Substitutions in a minibinder against Ap4A hydrolase

The site on this Micrococcales diadenosine tetraphosphate (Ap4A) hydrolase posed a problem of mixed chemistry. A short helix and the adjoining loop presented tryptophan, valine, leucine and proline side chains right beside acidic ones, with an arginine nearby. A binder had to cover the nonpolar surface without stranding those charges.

Target sequence: MLVPERPRSGETDPAECWHCRPDPSTIWQDDLWQLRSGGLPTGLPFLGGFAPREHVLLEDAPLEVLAALGPLMQRISNAVKEVPGVARCHFGRWNDGSAHLHLHALARPAGMMRARGVNLAYWDDVLPPLEPELQAENIRLVAAAMAAGGGEDLTA

Starting 66-residue binder: LKEYKKFLRKYLDALREGPEDFSPDEVAAVMLEALRIIEENPEDPEVFKALDILRQIRRAHFGNSR

The two are predicted to dock like this:
């Protein structure tokens, strides 16, 4: 069954793009990229999204933005693994919610074997959230680890 | 698992009808117990249905995760 799709955030009007608006969940940024986490409760040790600060699609992003992506993924993976109980940092791009280029970073808890692979995002839907104070502490750890390599820790 | 799934459905219905009657700690404990039971019965044909009810319980009390 096929249905008409509504436009994604920022698809028809960049002024309505969630990634372009200031948001309290931005925990780290540099001149090109921003990392957000904590806008919603999660049962994962860390759940975040990272996106260019400029409103671009993957298909038309400037080369300097794209060139930064590989090193950024490495840094985010290392930062997320500093959170206690993390086995792996998974990355996802589903591209159905916002036109603005963005990727997700999801921490897979060590020992949570049914959440492996593609199942991790779904498993986040069935886990009760972390205690708010623990989620906030994990976010501070990631933001601090990111800032150690450059950019600004926005949780301090 | 089939009988436990029925419990989860009734729990979801009660949660939706009177959300003020349930604490976050209580709902989290029910969800964790459900996950434990599902993990102990990995081959049960009802596993995916039980997980879907659990997802609805999470959304009903804690909202979306993303």

Every structure and binding outcome here came from computation, and nothing was measured. In the starting model, the binder's second and third helices lay against target W123 and V126 to P129, while its tail reached target D124 and D125. Each candidate was made from, and compared with, the working design, meaning the best one up to that point.

1. Candidate L32I changed a leucine in the binder's second helix that rested on target P128. In terms of predicted binding, it was a step backward from the working design. No reliable placement on the target emerged. Isoleucine is as large and hydrophobic as leucine but branches closer to the backbone, so shape probably mattered against the rigid proline ring. L32 was kept.

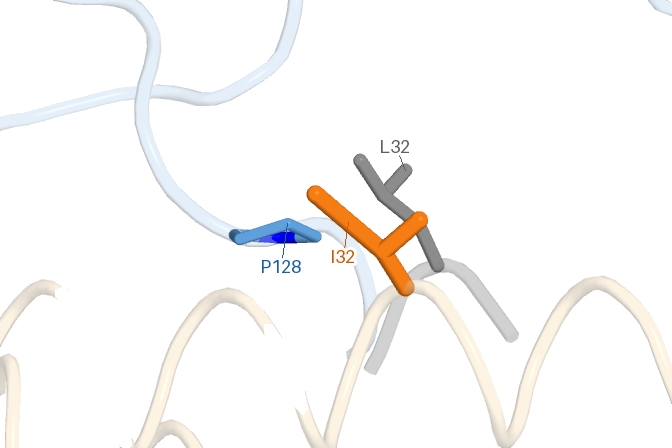
L32I beside target P128, with the old side chain in gray, the new one in orange and target residues in blue. Each close-up shows one of several predicted models, with close polar atoms joined by dashes; the text follows the consensus of the predictions, so the two can differ.

2. Candidate H61Y changed a third-helix histidine that had no persistent contact with the target. Applied to this binder, it was predicted to be beneficial. The tyrosine made no lasting contact either, and binder R58 lost its hydrogen bond to the backbone of target D124, so the contacts did not explain the gain. H61Y entered the working design.

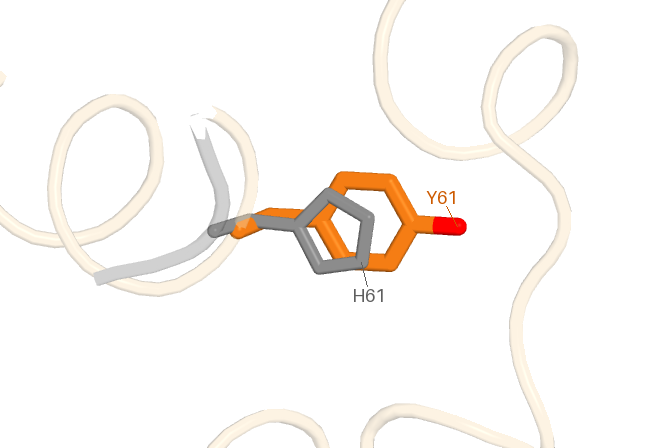
H61Y, with no target residue near enough to be drawn.

3. Candidate L51D changed a third-helix leucine that lay against target W123 and V126. In this mutant, computed binding was greatly diminished. The complex could not be modelled with confidence. Aspartate offers little nonpolar surface, and shielding its charge from water beside tryptophan and valine would likely be costly. L51 stayed.

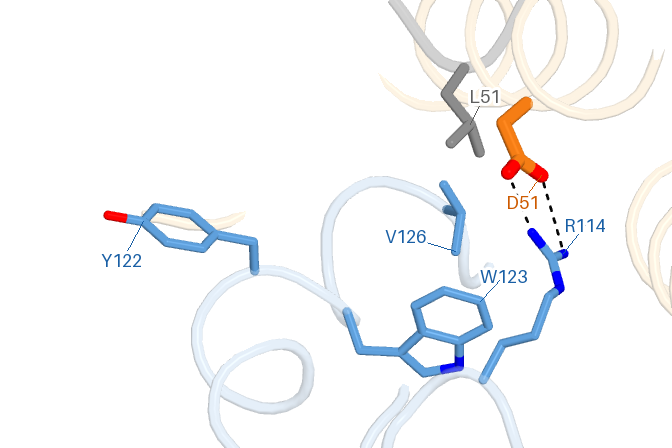
L51D with target R114, Y122, W123 and V126.

4. Candidate A28V/M31K changed two second-helix residues: A28 touched target P128, and M31 touched target L127 and P128. The pair amounted to a large downgrade in predicted binding, and left the binder's position uncertain. Valine may have crowded the proline, or lysine may have brought a charge onto a hydrophobic patch, but their effects could not be separated. Neither was carried forward.

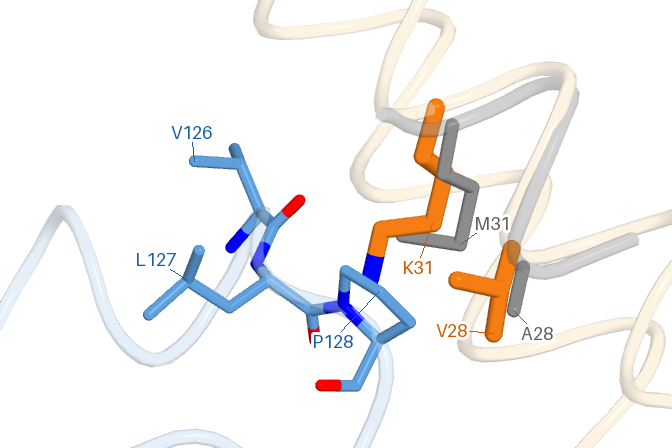
A28V/M31K laid onto the earlier design's pose, with target V126, L127 and P128.

5. Candidate I38T changed a second-helix isoleucine that did not consistently reach the target. With it swapped in, the design was expected to be a stronger binder. The threonine formed a hydrogen bond to target R114, and the backbone of binder L35 gained one to the same arginine. A smaller side chain with a hydroxyl plausibly gave the guanidinium group both room and a polar partner. I38T joined H61Y in the working design.

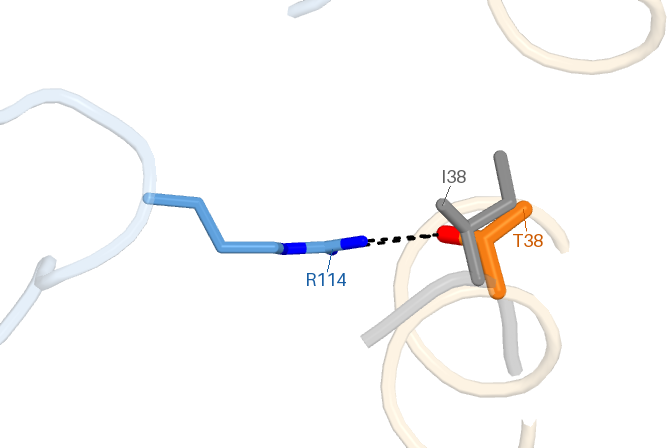
I38T beside target R114.

6. Candidate M31F changed the second-helix methionine, which by then lay across target V126, L127 and P128. This variant was predicted to associate far less readily than the working design. No dependable bound arrangement was found. Phenylalanine is hydrophobic too, but its rigid ring may not follow the surface as methionine can. A need for a side chain both flexible and uncharged would also fit the earlier candidate containing M31K. M31 was retained.

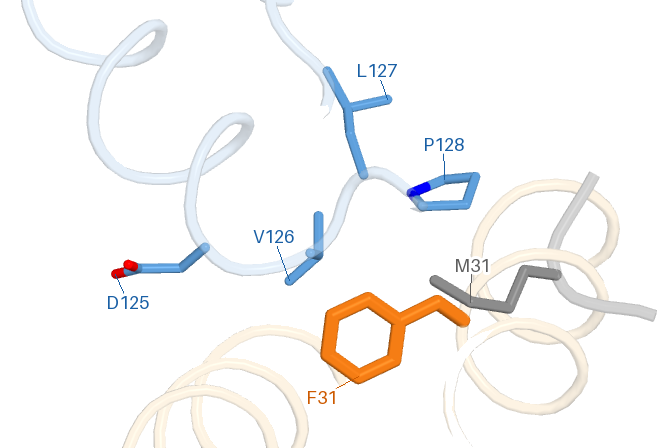
M31F with target D125, V126, L127 and P128.

7. Candidate D52E changed a third-helix aspartate with no regular partner on the target. For modelled binding, it was neither a clear gain nor a clear loss. The longer glutamate just grazed target Y122. Keeping the same charge at the margin of the interface apparently altered little, and the working design kept D52.

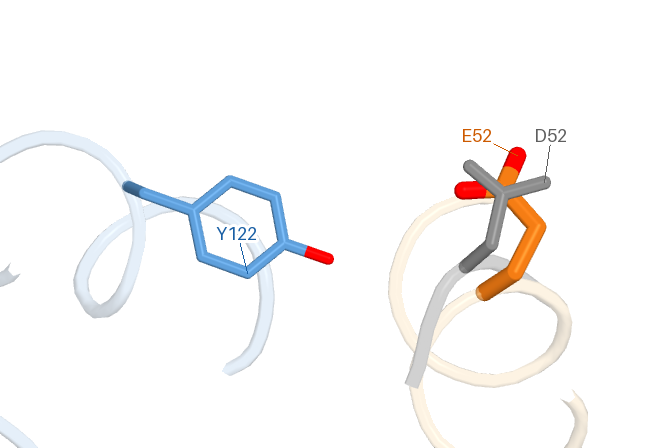
D52E beside target Y122.

8. Candidate D21N/N64P changed two binder loop residues: D21 made no sustained target contact, and N64 brushed target L40 and P41. Together they were predicted to benefit binding. N21 remained out of steady contact, P64 brushed the same residues, and binder S65 lost its hydrogen bond to target D124. These contacts offered no explanation. Proline may have stiffened the tail, or removing a negative charge may have helped near an acidic site, but neither substitution was tried alone. Both entered the working design.

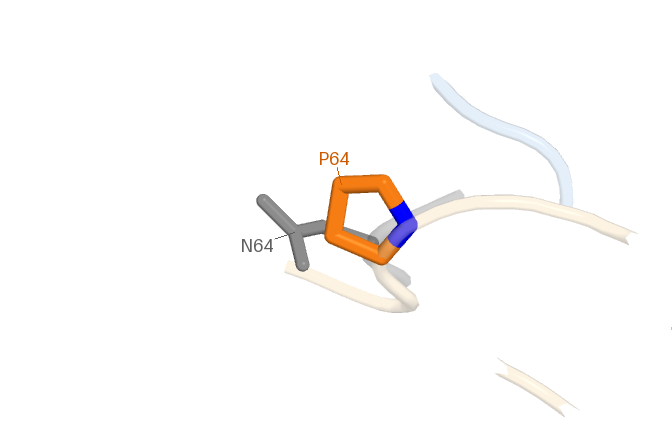
N64P, with no target residue close enough to be shown.

9. Candidate R55E changed a third-helix arginine that lay against target D125. The mutant's predicted binding was sharply diminished, and the model settled on no trustworthy complex. Although the arginine had not formed a salt bridge, reversing its charge would put a carboxylate near the target's aspartate, making repulsion the likely cause. R55 stayed.

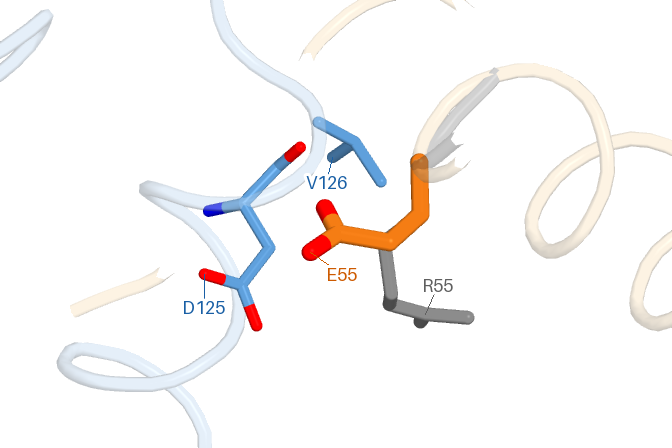
R55E laid onto the earlier design's pose, with target D125 and V126.

10. Candidate S65D changed a serine in the binder's tail that touched target D124 and hydrogen-bonded to target D125. It was a major downgrade to computed binding. The binder could no longer be placed with assurance. Aspartate is larger than serine and lacks its hydrogen-bond-donating hydroxyl, and its charge probably added repulsion from the target's acidic pair. S65 was kept.

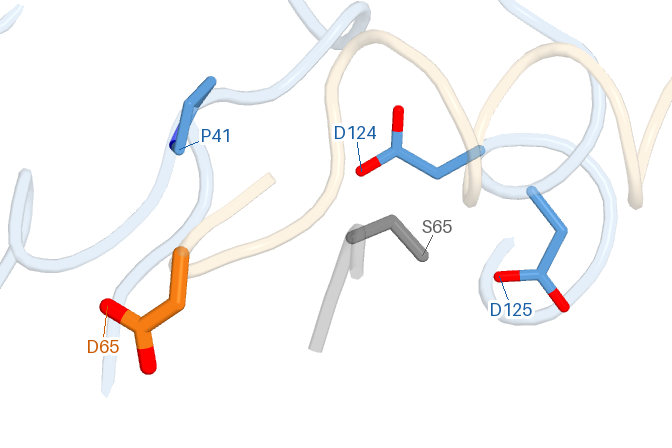
S65D laid onto the earlier design's pose, with target P41, D124 and D125.

11. Candidate L32M changed the second-helix leucine resting on target P128. With this swap, the design ended up a weaker binder in the prediction. Methionine still covered P128, while binder R58 regained its hydrogen bond to the backbone of target D124 and lost contact with target P129. As with isoleucine, a differently shaped hydrophobic side chain seemed to seat the binder less well. L32 remained.

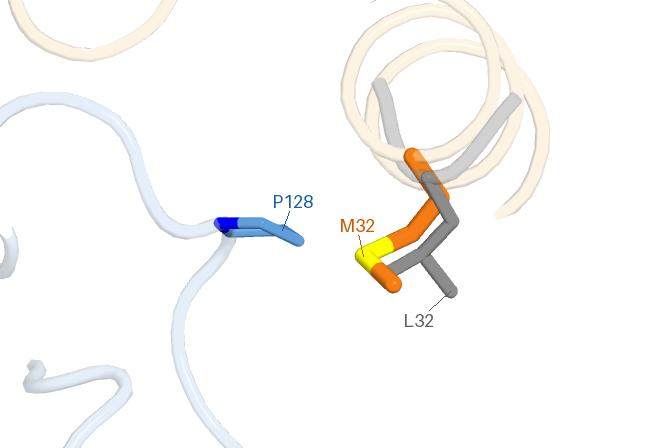
L32M beside target P128.

12. Candidate L51I/S65H changed the third-helix leucine, then touching target W123, and the tail serine that met target D124 and D125. The variant was expected to associate much less readily than the working design, and its docking was unresolved. Isoleucine might have fitted the tryptophan poorly, or histidine might have been too bulky beside the aspartates. The loss could not be assigned to either, and both were dropped.

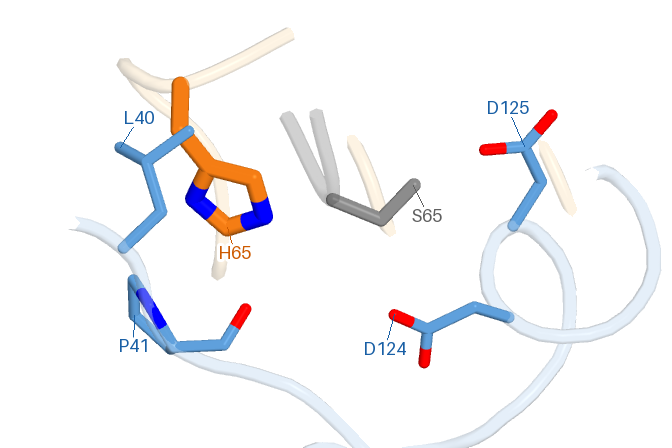
S65H laid onto the earlier design's pose, with target L40, P41, D124 and D125.

13. Candidate S65I changed only the tail serine, which touched target D124 and hydrogen-bonded to D125. In terms of predicted binding, it was a long step backward. Isoleucine held no stable target contact, and neighboring binder R66 lost its salt bridge to D125. At target R114, the backbone of binder T38 gained a hydrogen bond, but the bond from binder L35 and the contact from binder E39 disappeared. Since this uncharged replacement also fared badly, the serine's small size and hydroxyl were probably what all its replacements lacked. S65 stayed.

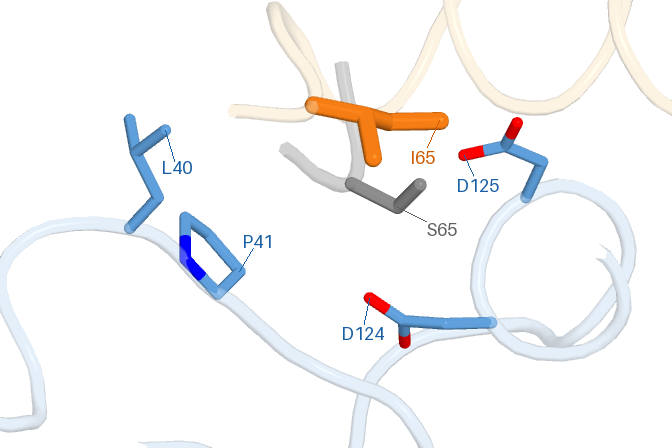
S65I with target L40, P41, D124 and D125.

14. Candidate F62M changed a third-helix phenylalanine that sat against target P129. It was predicted to be highly detrimental to binding, and yielded no credible bound geometry. Aromatic faces pair well with proline rings, and flexible methionine likely could not supply the same flat surface. F62 was retained.

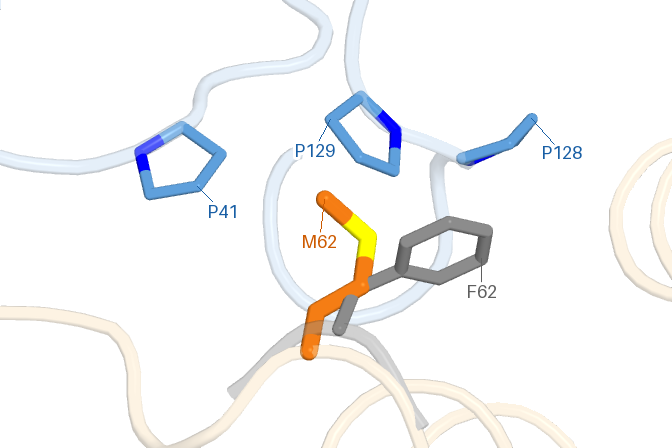
F62M laid onto the earlier design's pose, with target P41, P128 and P129.

15. Candidate L32V changed the leucine that the binder's second helix set against target P128. Modelled binding was diminished in this mutant. Valine only skimmed the proline, and binder M31 lost contact with target V126, although binder S65 recovered its hydrogen bond to target D124. Valine was probably too short. Taken with isoleucine and methionine, this suggested that both the reach and the branching of leucine mattered. L32 was kept.

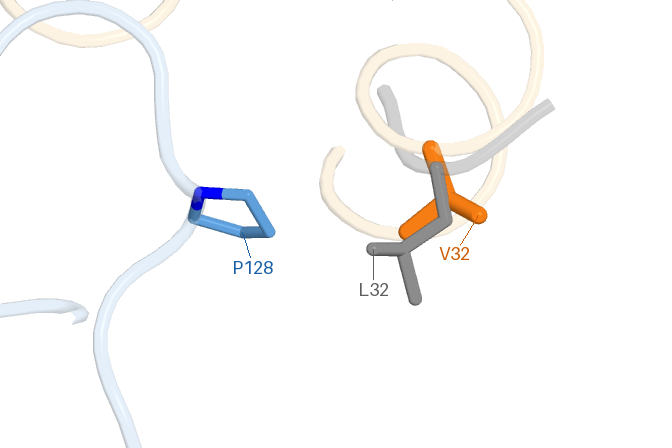
L32V beside target P128.

16. Candidate L35V changed a second-helix leucine that lay against target W123 and V126 and hydrogen-bonded through its backbone to target R114. It was a severe downgrade to predicted binding. Valine made only glancing contact with target M112, V126 and L127. Binder E39 gained contact with target M112 and a hydrogen bond to the M113 backbone, and binder F62 reached target P128. Meanwhile, binder M31 left target V126, and binder T38 and R58 lost their hydrogen bonds to target R114 and the P41 backbone, respectively. The shorter side chain apparently let the interface slip into a poorer arrangement. L35 stayed.

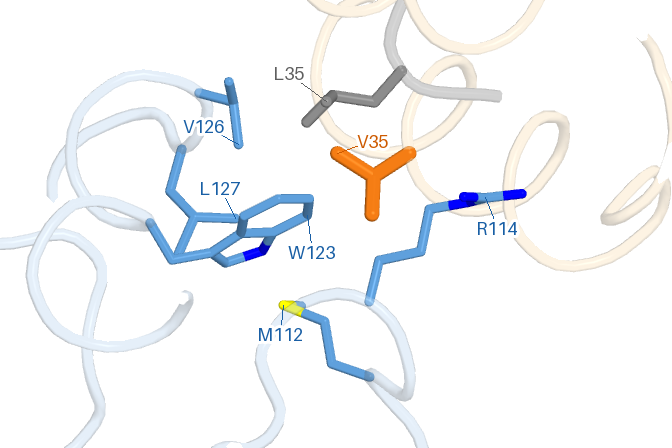
L35V with target M112, R114, W123, V126 and L127.

The best design overall was candidate 8, carrying D21N/I38T/H61Y/N64P. Its interface was modelled with confidence, and its predicted binding was far better than that of the starting binder.

Final binder sequence: LKEYKKFLRKYLDALREGPENFSPDEVAAVMLEALRITEENPEDPEVFKALDILRQIRRAYFGPSR

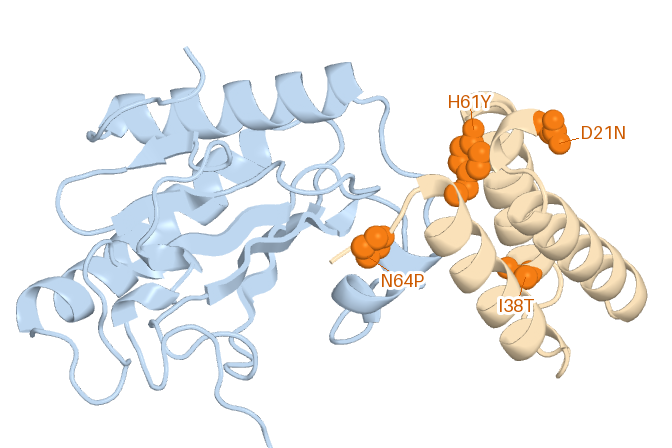
The whole final complex, with the target in pale blue, the binder in pale orange and the side chains that differ from the start as orange spheres.

For this target, the predictions favored a closely fitted hydrophobic center: binder leucines at 35 and 51 against target W123, flexible methionine at 31 across target V126 to P128, leucine at 32 on target P128, and an aromatic ring at 62 on target P129. Binder A28 and L54 completed this surface, though neither was varied alone.

Around that center, they favored polar partners: threonine at binder position 38 for target R114, and arginine at 55 and a small hydroxyl at 65 for target D125. Binder R58, hydrogen-bonded to the backbone of target P41 and L127, and R66, salt-bridged to target D125, also carried the modelled interface but were never substituted. Binder Y61 and the N21/P64 pair were favored without a clear explanation in the contacts. The changes to avoid, by these predictions, were acidic residues facing the target's aspartates, charge on its nonpolar patch, larger side chains at binder position 65, and reshaping the central hydrophobic residues, even with seemingly conservative substitutions.